Target, a bacterial Knr4/Smi1-like domain-containing protein: MKLILEESEQKLTIKEIIEFEKLFNCLLPDSFKDFYLLNNGGFLPEENYNRFILGGFNSIKYGKLPIERIYKDLIEDFNNLNQMIPFAYDYGGNCFLLSLKKENSNSIFLWLIDEKELVFVCQSFDLFISYLEDDIK

Starting antibody Fv: VH: EVQLVQSGAEVKKPGASVKVSCKASGYTSTNYFIHWVRQAPGQGLEWIGYIYLRYGITTYARKFQGRVTMTADTSTSTVYMELSSLRSEDTAVYYCARPEKDTLDGFAYWGQGTLVTVSS VL: DVQVTQSPSSLSASVGDRVTITCRSSQSLVNLDGQNGLSWYLHKPGKAPQLLIYEASNRASGVPDRFSGSGSGTDFTLTISSLQPEDFATYYCQQSLQEEITFGQGTKVEIK

The two are predicted to dock like this:
């Protein structure tokens, strides 16, 4: 089923996505950019079960706490999280990260905030979205 | 291996237009930029603009805004740069170029260049 | 509206010389991830430009290790530790942090 997010921030232009990519000097995966062009962040309605216990997606550029701010805060505290994009969160406040690192490029990880542990989730943003869509009715 | 192959040399009169092609091979994604850069005789390198293939989005240097149009045919992996209202100072070698896979800077791959001569 | 200015405009050198070219930006070129959007190219007449250095200090694939880049923020340097016959060319810096990409005016390295 298609994901339907609530309370998305201001819609991004393609040029704003390019600005975001320049902050990391990295082209993001097609599936990630296409997703954010449709929905700039937002939360998943509570009644939708999902295997990730995902609460929502962080916005780019707009909103009170966009990815750019979250990233800066994370790397100030945890330098092993450089080149990892915090695009979503679970209900426990843990961060889903898209890796830009060469050794695991495009893979999805979960940063467990209390354990300070990085856990592999899946090999691509496309797979991550497909798992969420499989879980909702 | 990524390769960029450009169309052949052109001779044009002032006021005409020229359309240069750049065919990319060795990479199947459309998630990349093609930049255009020129060098007139005795001059340095000059950036003209880019086209982002997947979305067809273009950005042009202010100097060329209104005279340049870039387009892409994603089915053939070919981009085109059209420069209109040609002047003698537009005589130059025109290059297409692109960054390495997954990056936005550092043009690692260049076409062979296309000489455009504007003379009366 | 970022300008990059190279120094010198030209220089004469002999094979084996150490050559230093500078590039100064009107604004910092550092992105959020701490990378500098600055590249160096070699260009010879009749040939396409060749990428030497990206992100201020990273040597492009296949580029000899006599080429090195350094600097951060606004001040950048290309160094050729021991000039070879094939290195007589014009060198350009390029900023790519801003939407409009700009090249320096070039530095011609000539044989003495």
């Amino acid at each position: 089923m298609k994901l339907i997010l609530e309370e998305s921030e201001q819609k991004l232009t393609i040029k704003e996505i390019i600005e975001f990519e320049k902050l990391f000097n990295c082209l993001l995966p097609d599936s990630f950019k296409d997703f954010y062009l449709l929905n700039n962040g937002g939360f998943l309605p509570e009644e939708n079960y999902n295997r990730f216990i995902l609460g929502g997606f962080n916005s780019i550029k707009y909103g009170k706490l966009p990815i750019e701010r979250i990233y800066k805060d994370l790397i100030e505290d945890f330098n092993n999280l450089n080149q990892m994009i915090p695009f979503a969160y679970d209900y426990g406040g843990n961060c889903f990260l898209l890796s830009l690192k060469k050794e695991n490029s495009n893979s999805i990880f979960l940063w467990l905030i209390d354990e300070k542990e990085l856990v592999f989730v899946c090999q691509s943003f496309d797979l991550f979205i497909s798992y969420l869509e499989d879980d909702i009715k | 291996e990524v390769q960029l192959v450009q169309s052949g040399a052109e001779v044009k009169k002032p006021g005409a237009s020229v359309k240069v092609s750049c065919k990319a091979s060795g990479y199947t994604s459309t998630n990349y930029f093609i930049h255009w850069v020129r060098q007139a005789p005795g001059q340095g390198l000059e950036w003209i603009g880019y086209i982002y293939l997947r979305y067809g989005i273009t950005t042009y240097a202010r100097k060329f805004q209104g005279r340049v149009t870039m387009t892409a045919d994603t089915s053939t992996s070919t981009v085109y740069m059209e420069l209109s209202s040609l002047r003698s100072e537009d005589t130059a070698v025109y290059y297409c170029a692109r960054p390495e896979k997954d990056t936005l800077d550092g043009f690692a791959y260049w076409g062979q260049g296309t000489l455009v001569t504007v003379s009366s | 509206d970022v300008q990059v200015t190279q120094s010198p405009s030209s220089l004469s050198a002999s094979v084996g010389d150490r050559v230093t070219i500078t590039c100064r930006s009107s604004q910092s070129l550092v992105n959020l991830d701490g990378q500098n959007g600055l590249s160096w190219y070699l260009h010879k007449p009749g040939k396409a430009p060749q990428l030497l250095i990206y992100e201020a200090s990273n040597r492009a694939s296949g580029v000899p290790d006599r080429f090195s880049g350094s600097g951060s923020g606004t001040d950048f340097t290309l160094t050729i530790s021991s000039l070879q016959p094939e290195d007589f060319a014009t060198y350009y810096c390029q900023q790519s942090l801003q939407e409009e990409i700009t090249f320096g005016q070039g530095t011609k390295v000539e044989i003495k």

The site is a largely helical surface built around the target's loop from Asn25 to Leu28. It offers hydrophobic side chains such as Ile14, Ile18, Leu23, Phe24 and Leu27, with the charges of Lys15, Lys22, Asp30, Lys33 and Asp34 among them. The heavy chain covers Ile14, Ile18, Leu27 and the stretch from Asp30 to Leu37. The light chain covers Lys22 to Phe24 and reaches Glu68 and Tyr71, and both chains meet at Asn25.

Binder residues carry H: or L: for the heavy or light chain, and target residues have no prefix. Numbering runs sequentially along each chain. All structures here come from modelling, and the effects on binding are computed from them rather than measured. Each mutant is made from, and compared with, the running best, initially the starting design.

The first mutant is H:L104D, in CDR-H3. H:Leu104 lies against Glu21, Asn25, Cys26 and Leu27, and its backbone hydrogen-bonds to Asn25. The mutation is expected to reduce affinity sharply. The mutant cannot be placed reliably on the target, so its contacts are unknown. Aspartate probably fails because it removes a nonpolar surface and brings a negative charge close to Glu21.

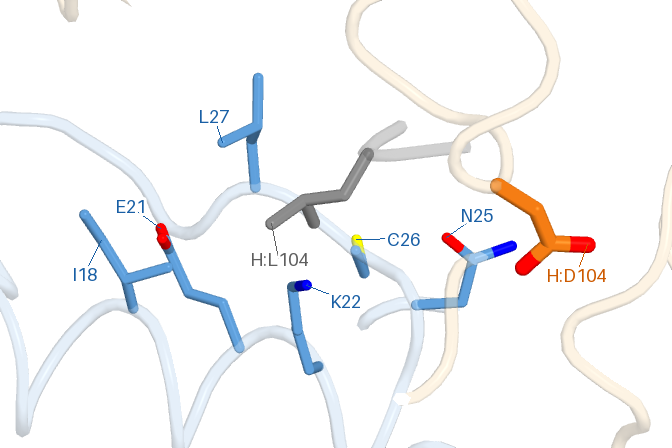
H:L104D overlaid on the earlier pose near Glu21, Asn25, Cys26 and Leu27, with the old side chain in gray, the new one in orange and target residues in blue. Here and below, any dashes link polar atoms that lie close in one sampled model; the discussion ignores those that don't recur across predictions.

H:N31F and L:E99N come together. In CDR-H1, H:Asn31 hydrogen-bonds to Asp30 and Lys33, while in CDR-L3, L:Glu99 forms a salt bridge with Lys15. The pair is predicted to be strongly deleterious, and the model settles on no dependable complex. Phenylalanine cannot supply the amide's hydrogen bonds, and asparagine lacks the charge for a salt bridge. Either loss, or both, could be responsible.

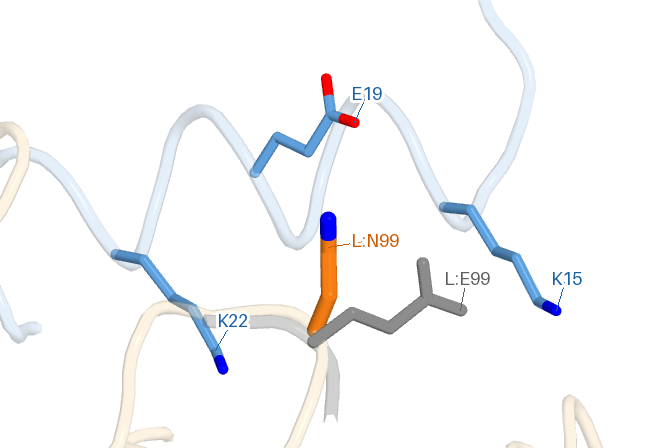
L:E99N superposed on the earlier pose, with Lys15, Glu19 and Lys22.

L:G37L puts a side chain on a CDR-L1 glycine that has no consistent contact with the target. This is expected to help greatly, and the mutant becomes the running best. L:Leu37 rests against Asn25, and H:Leu104 gains contact with Lys22. The leucine likely fills empty space where the two chains meet the target's loop.

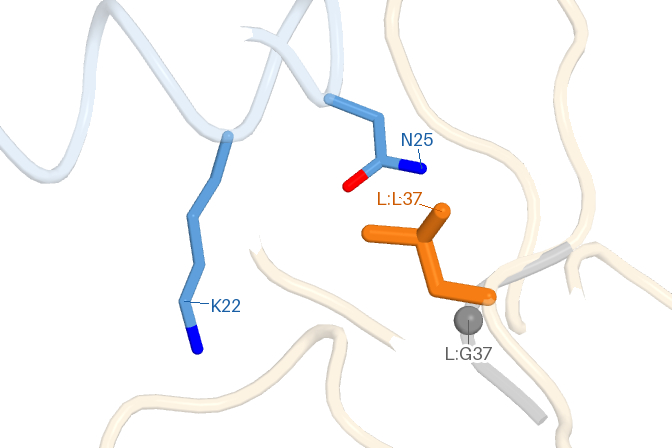
L:G37L beside Lys22 and Asn25.

Also in CDR-L1, L:N31Y replaces an asparagine that touches Leu23 and hydrogen-bonds to the backbone of Lys22 and Leu23. Affinity is expected to be much reduced, and no trustworthy pose emerges. A small amide can approach the target's main chain closely, whereas a tyrosine ring is probably too bulky to fit or to reproduce those bonds.

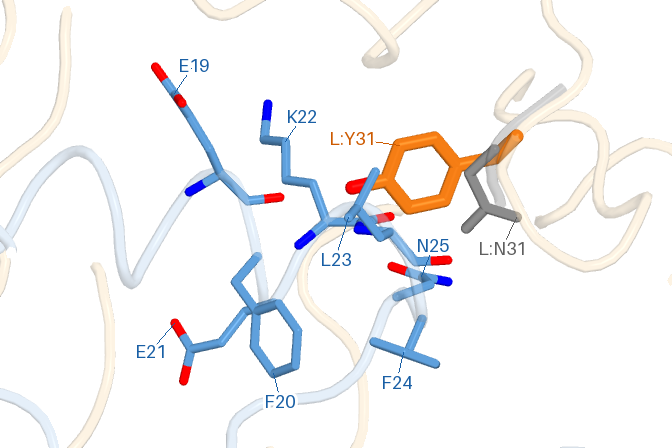
L:N31Y laid onto the earlier pose, alongside the target from Glu19 to Asn25.

The next mutant combines H:T58I in CDR-H2 with H:D105N in CDR-H3. The backbone of H:Thr58 hydrogen-bonds to Lys15, and H:Asp105 sits against Asn25, bonding to it through both backbone and side chain. The combination is expected to hurt. H:Ile58 only grazes Lys15, H:Asn105 keeps just the backbone bond, and H:Leu104 no longer packs against Asn25. A looser hold on Asn25 is a plausible cause, but the mutations are not separated.

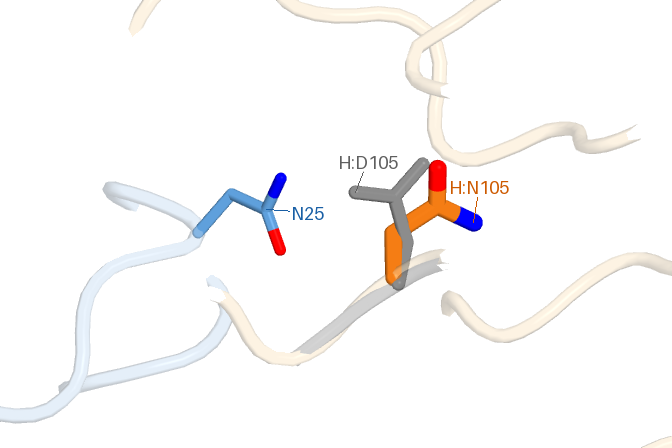
H:D105N next to Asn25.

H:D102N removes the charge from a CDR-H3 residue whose main chain hydrogen-bonds to that of Leu27. The mutation is predicted to be neutral and is not kept. Asparagine makes the same bond, which suggests that backbone position matters more here than charge.

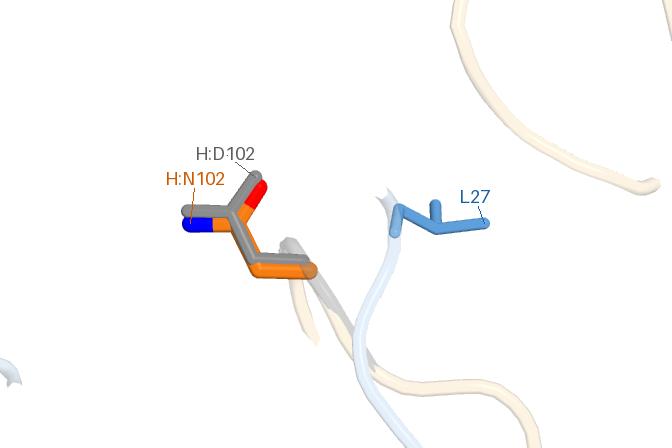
H:D102N next to Leu27.

L:L32Q and L:Q35R both alter CDR-L1. L:Leu32 packs against Leu23, Glu68 and Tyr71 and shares a main-chain hydrogen bond with Leu23, while L:Gln35 only brushes Leu23, Phe24, Asn25 and Gln83. Together they are expected to hurt badly. L:Arg35 bonds to Asn82 and touches Gln83, but L:Gln32 retains only its packing against Leu23. L:Asn31 also loses its packing there, L:Asp33 its main-chain bond to Leu23, and H:Leu104 its bond to Asn25. The loop appears to seat less well despite its new peripheral contacts, and either mutation could be the cause.

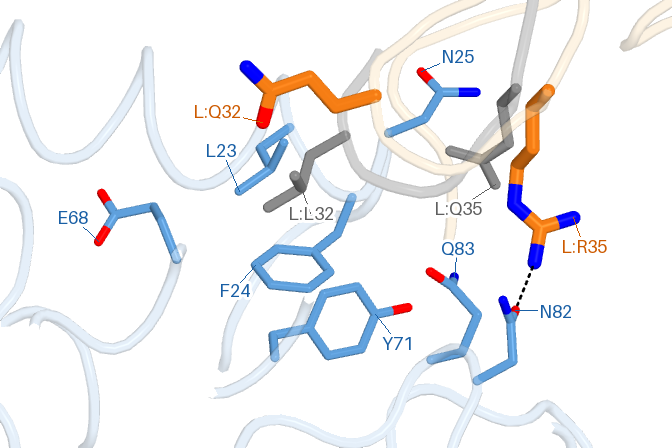
L:L32Q and L:Q35R among Leu23, Glu68, Tyr71, Asn82 and Gln83.

H:R54Y is paired with L:L37I. H:Arg54, in CDR-H2, lies against Asp30 and forms salt bridges with it and Asp34, and L:Leu37 contacts Asn25. This mutant is predicted to be deleterious. H:Tyr54 touches both aspartates and hydrogen-bonds to Asp34, and L:Ile37 still meets Asn25, but the backbone bonds from H:Leu104 to Asn25 and from L:Ser96 to Lys22 disappear. The cost could come from the lost charge or from isoleucine's branching close to the backbone.

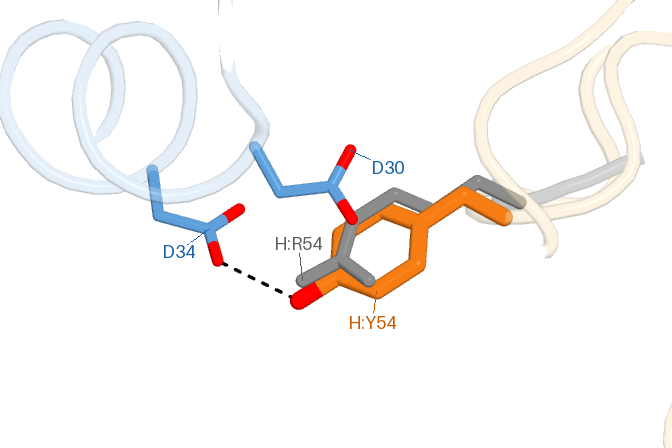
H:R54Y facing Asp30 and Asp34.

H:D105Q gives a longer, uncharged side chain to the position where aspartate packs against and hydrogen-bonds to Asn25. It is expected to reduce affinity. Glutamine hardly contacts Asn25, and H:Leu104 loses its contact with Lys22. Aspartate's short reach, its charge, or both seem to suit this spot.

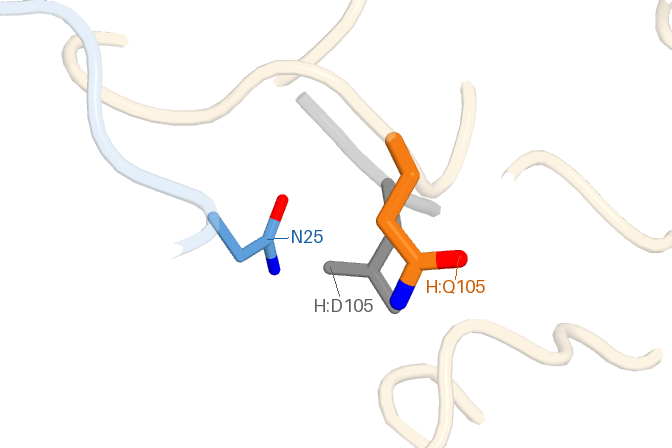
H:D105Q beside Asn25.

L:L32Y puts an aromatic ring in place of the leucine that contacts Leu23, Glu68 and Tyr71. Little change in affinity is expected, so leucine stays. Tyrosine packs against Leu23, Glu68 and Lys72, bonds to the backbone of Glu68, and bonds through its own backbone to Lys72. It gives up Tyr71 and the main-chain bond to Leu23. Contacts shift elsewhere too: H:Thr103 gains a bond to Asn25, for example, while L:Gln98 loses its bond to Lys22. The gains and losses apparently cancel.

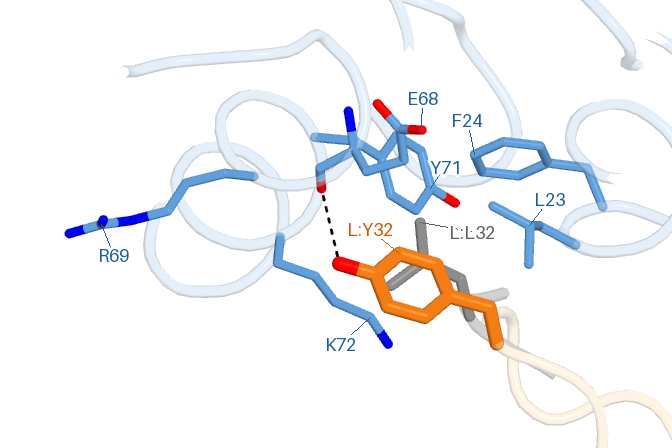
L:L32Y with Leu23, Glu68, Tyr71 and Lys72.

H:D105H replaces the aspartate that holds Asn25 with histidine. The prediction is strongly deleterious. Histidine touches Lys22 and Asn25, bonds to the backbone of Lys22 and keeps its own backbone bond to Asn25, while H:Phe33 and H:Tyr52 gain contacts. However, the side-chain bond to Asn25 is gone, H:Asp102 loses its bond to Leu27, and L:Asn31 loses its bond to Lys22 and its packing against Leu23. Asparagine, glutamine and histidine all forfeit that side-chain bond, and the ring may do further harm by displacing neighbouring loops.

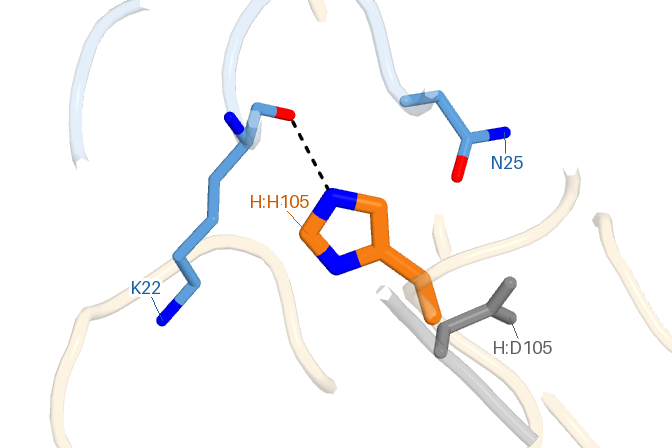
H:D105H with Lys22 and Asn25.

H:R54K offers a different positive side chain where arginine pairs with Asp30 and Asp34. The swap is predicted to be neutral, and arginine is retained. Lysine preserves the salt bridges and the packing against Asp30, which probably explains the tolerance, although H:Leu104 stops packing against Asn25.

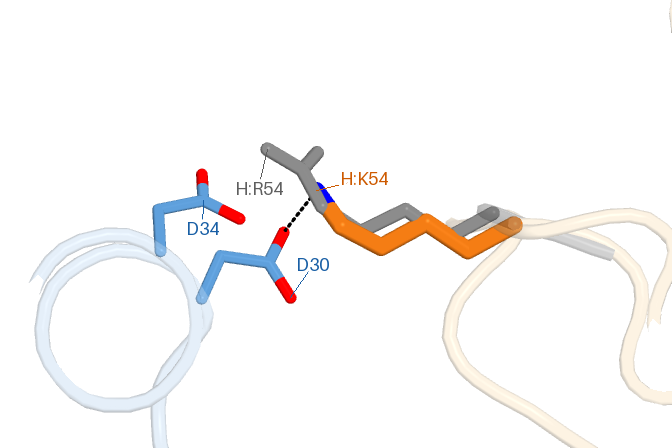
H:R54K facing Asp30 and Asp34.

H:N31R changes an asparagine that, in the running best, touches Asp30 and hydrogen-bonds to Asp30, Lys33 and the backbone of Leu28. It is expected neither to help nor to hurt, and is not carried forward. Arginine forms a salt bridge with Asp30 and bonds to the backbone of Leu27 and Leu28, but drops the bond to Lys33. That loss, plus the cost of ordering a long side chain, may offset the new ion pair.

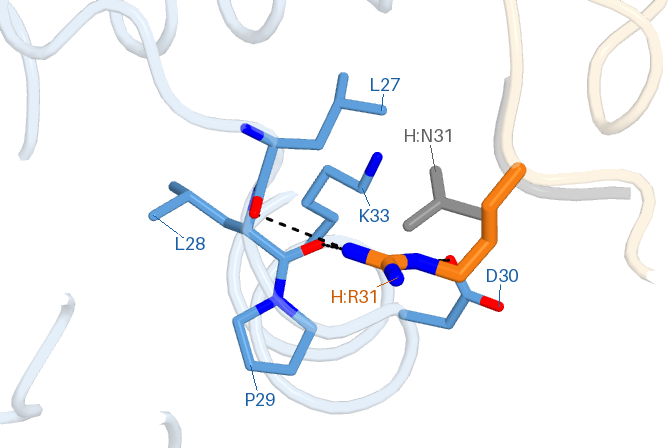
H:N31R near Leu27, Leu28, Asp30 and Lys33.

In CDR-H2, H:I57E puts an acid in place of an isoleucine that lies against Ile14 and Lys15. The mutation is expected to enhance affinity, and it joins L:L37 in the running best. Glutamate keeps that packing and adds a salt bridge to Lys15, while H:Tyr50 comes into contact with Ile18. Its methylene groups seem to stand in for isoleucine, leaving the carboxylate to pair with the lysine.

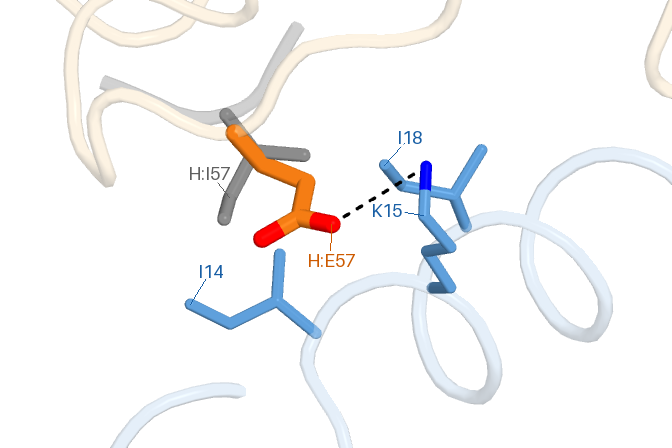
H:I57E with Ile14, Lys15 and Ile18.

H:R54Y now appears alone, again replacing the arginine that pairs with Asp30 and Asp34. The predicted effect is neutral, and the running best is unchanged. Tyrosine's packing against both aspartates and its hydrogen bond to Asp34 apparently make up for the salt bridges, and L:Leu32 gains contact with Phe24. This points to L:L37I as the likelier liability in the earlier pair, although the background now includes H:Glu57.

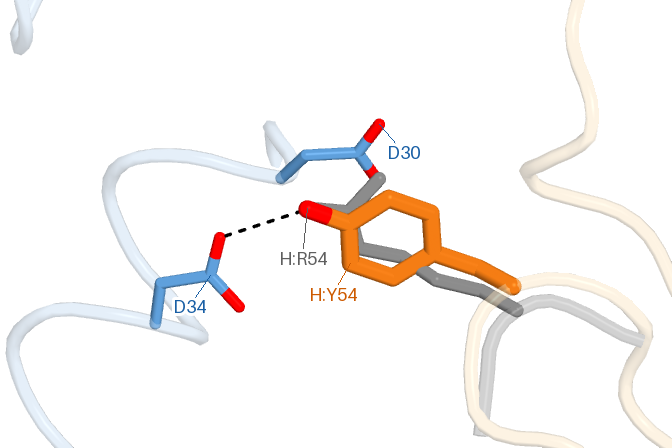
H:R54Y beside Asp30 and Asp34.

L:D33A in CDR-L1 is combined with L:I101E in CDR-L3. L:Asp33 shares a main-chain bond with Leu23, packs against Phe24 and Tyr71, and hydrogen-bonds to Tyr71 and Gln83, whereas L:Ile101 scarcely reaches Lys22. The pair is predicted to be beneficial, and both mutations are kept. L:Ala33 retains the Leu23 bond and the Phe24 contact, L:Glu101 forms a salt bridge with Lys22, and L:Gln35 gains a bond to the backbone of Phe24. The benefit may come from the new ion pair, from removing a charge beside Phe24, or from both.

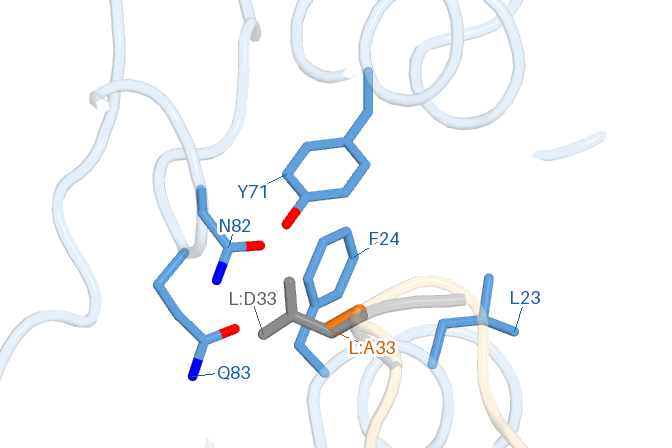
L:D33A among Leu23, Phe24, Tyr71 and Gln83.

The best design of the series carries H:I57E, L:D33A, L:G37L and L:I101E. Its interface is modelled with confidence, and it is predicted to bind far better than the start.

Its sequence: VH: EVQLVQSGAEVKKPGASVKVSCKASGYTSTNYFIHWVRQAPGQGLEWIGYIYLRYGETTYARKFQGRVTMTADTSTSTVYMELSSLRSEDTAVYYCARPEKDTLDGFAYWGQGTLVTVSS VL: DVQVTQSPSSLSASVGDRVTITCRSSQSLVNLAGQNLLSWYLHKPGKAPQLLIYEASNRASGVPDRFSGSGSGTDFTLTISSLQPEDFATYYCQQSLQEEETFGQGTKVEIK

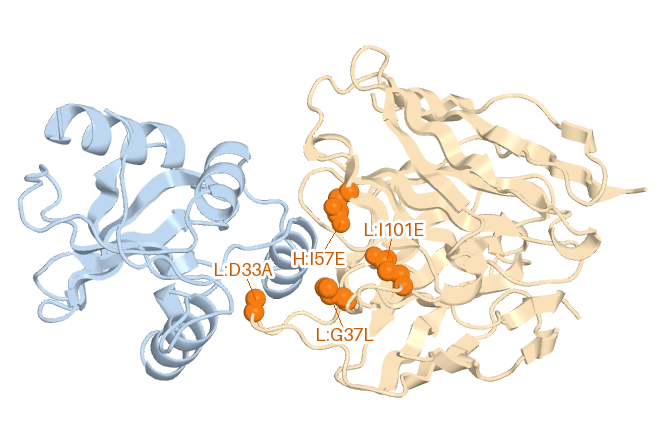
The whole final complex, with the target in pale blue, the binder in pale orange and the side chains that differ from the start as orange spheres.

The predictions favor a binder that encloses Asn25 closely, with leucine at H:104 and L:37 and aspartate at H:105. They also favor acidic partners for the target's lysines: H:Glu57 alongside L:Glu99 at Lys15, and L:Glu101 at Lys22, though both light-chain positions change only in paired mutants. Along Lys22 to Phe24, the preferred CDR-L1 has a small amide at L:31, leucine or tyrosine at L:32, and room for alanine at L:33. The aromatic residues H:Phe33, H:Tyr50, H:Tyr52 and H:Tyr55 cover Ile14, Ile18, Leu27 and Leu37 in the model, but no mutant tests them.

There is latitude near Leu27, Asp30 and Asp34, where asparagine at H:102, arginine at H:31 and lysine or tyrosine at H:54 each leave predicted binding about level. The predictions argue against an acid at H:104, an empty space at L:37, a bulky ring at L:31 and larger side chains at H:105. They also discourage buying new contacts at the expense of the hydrogen-bond network from Lys22 to Leu27.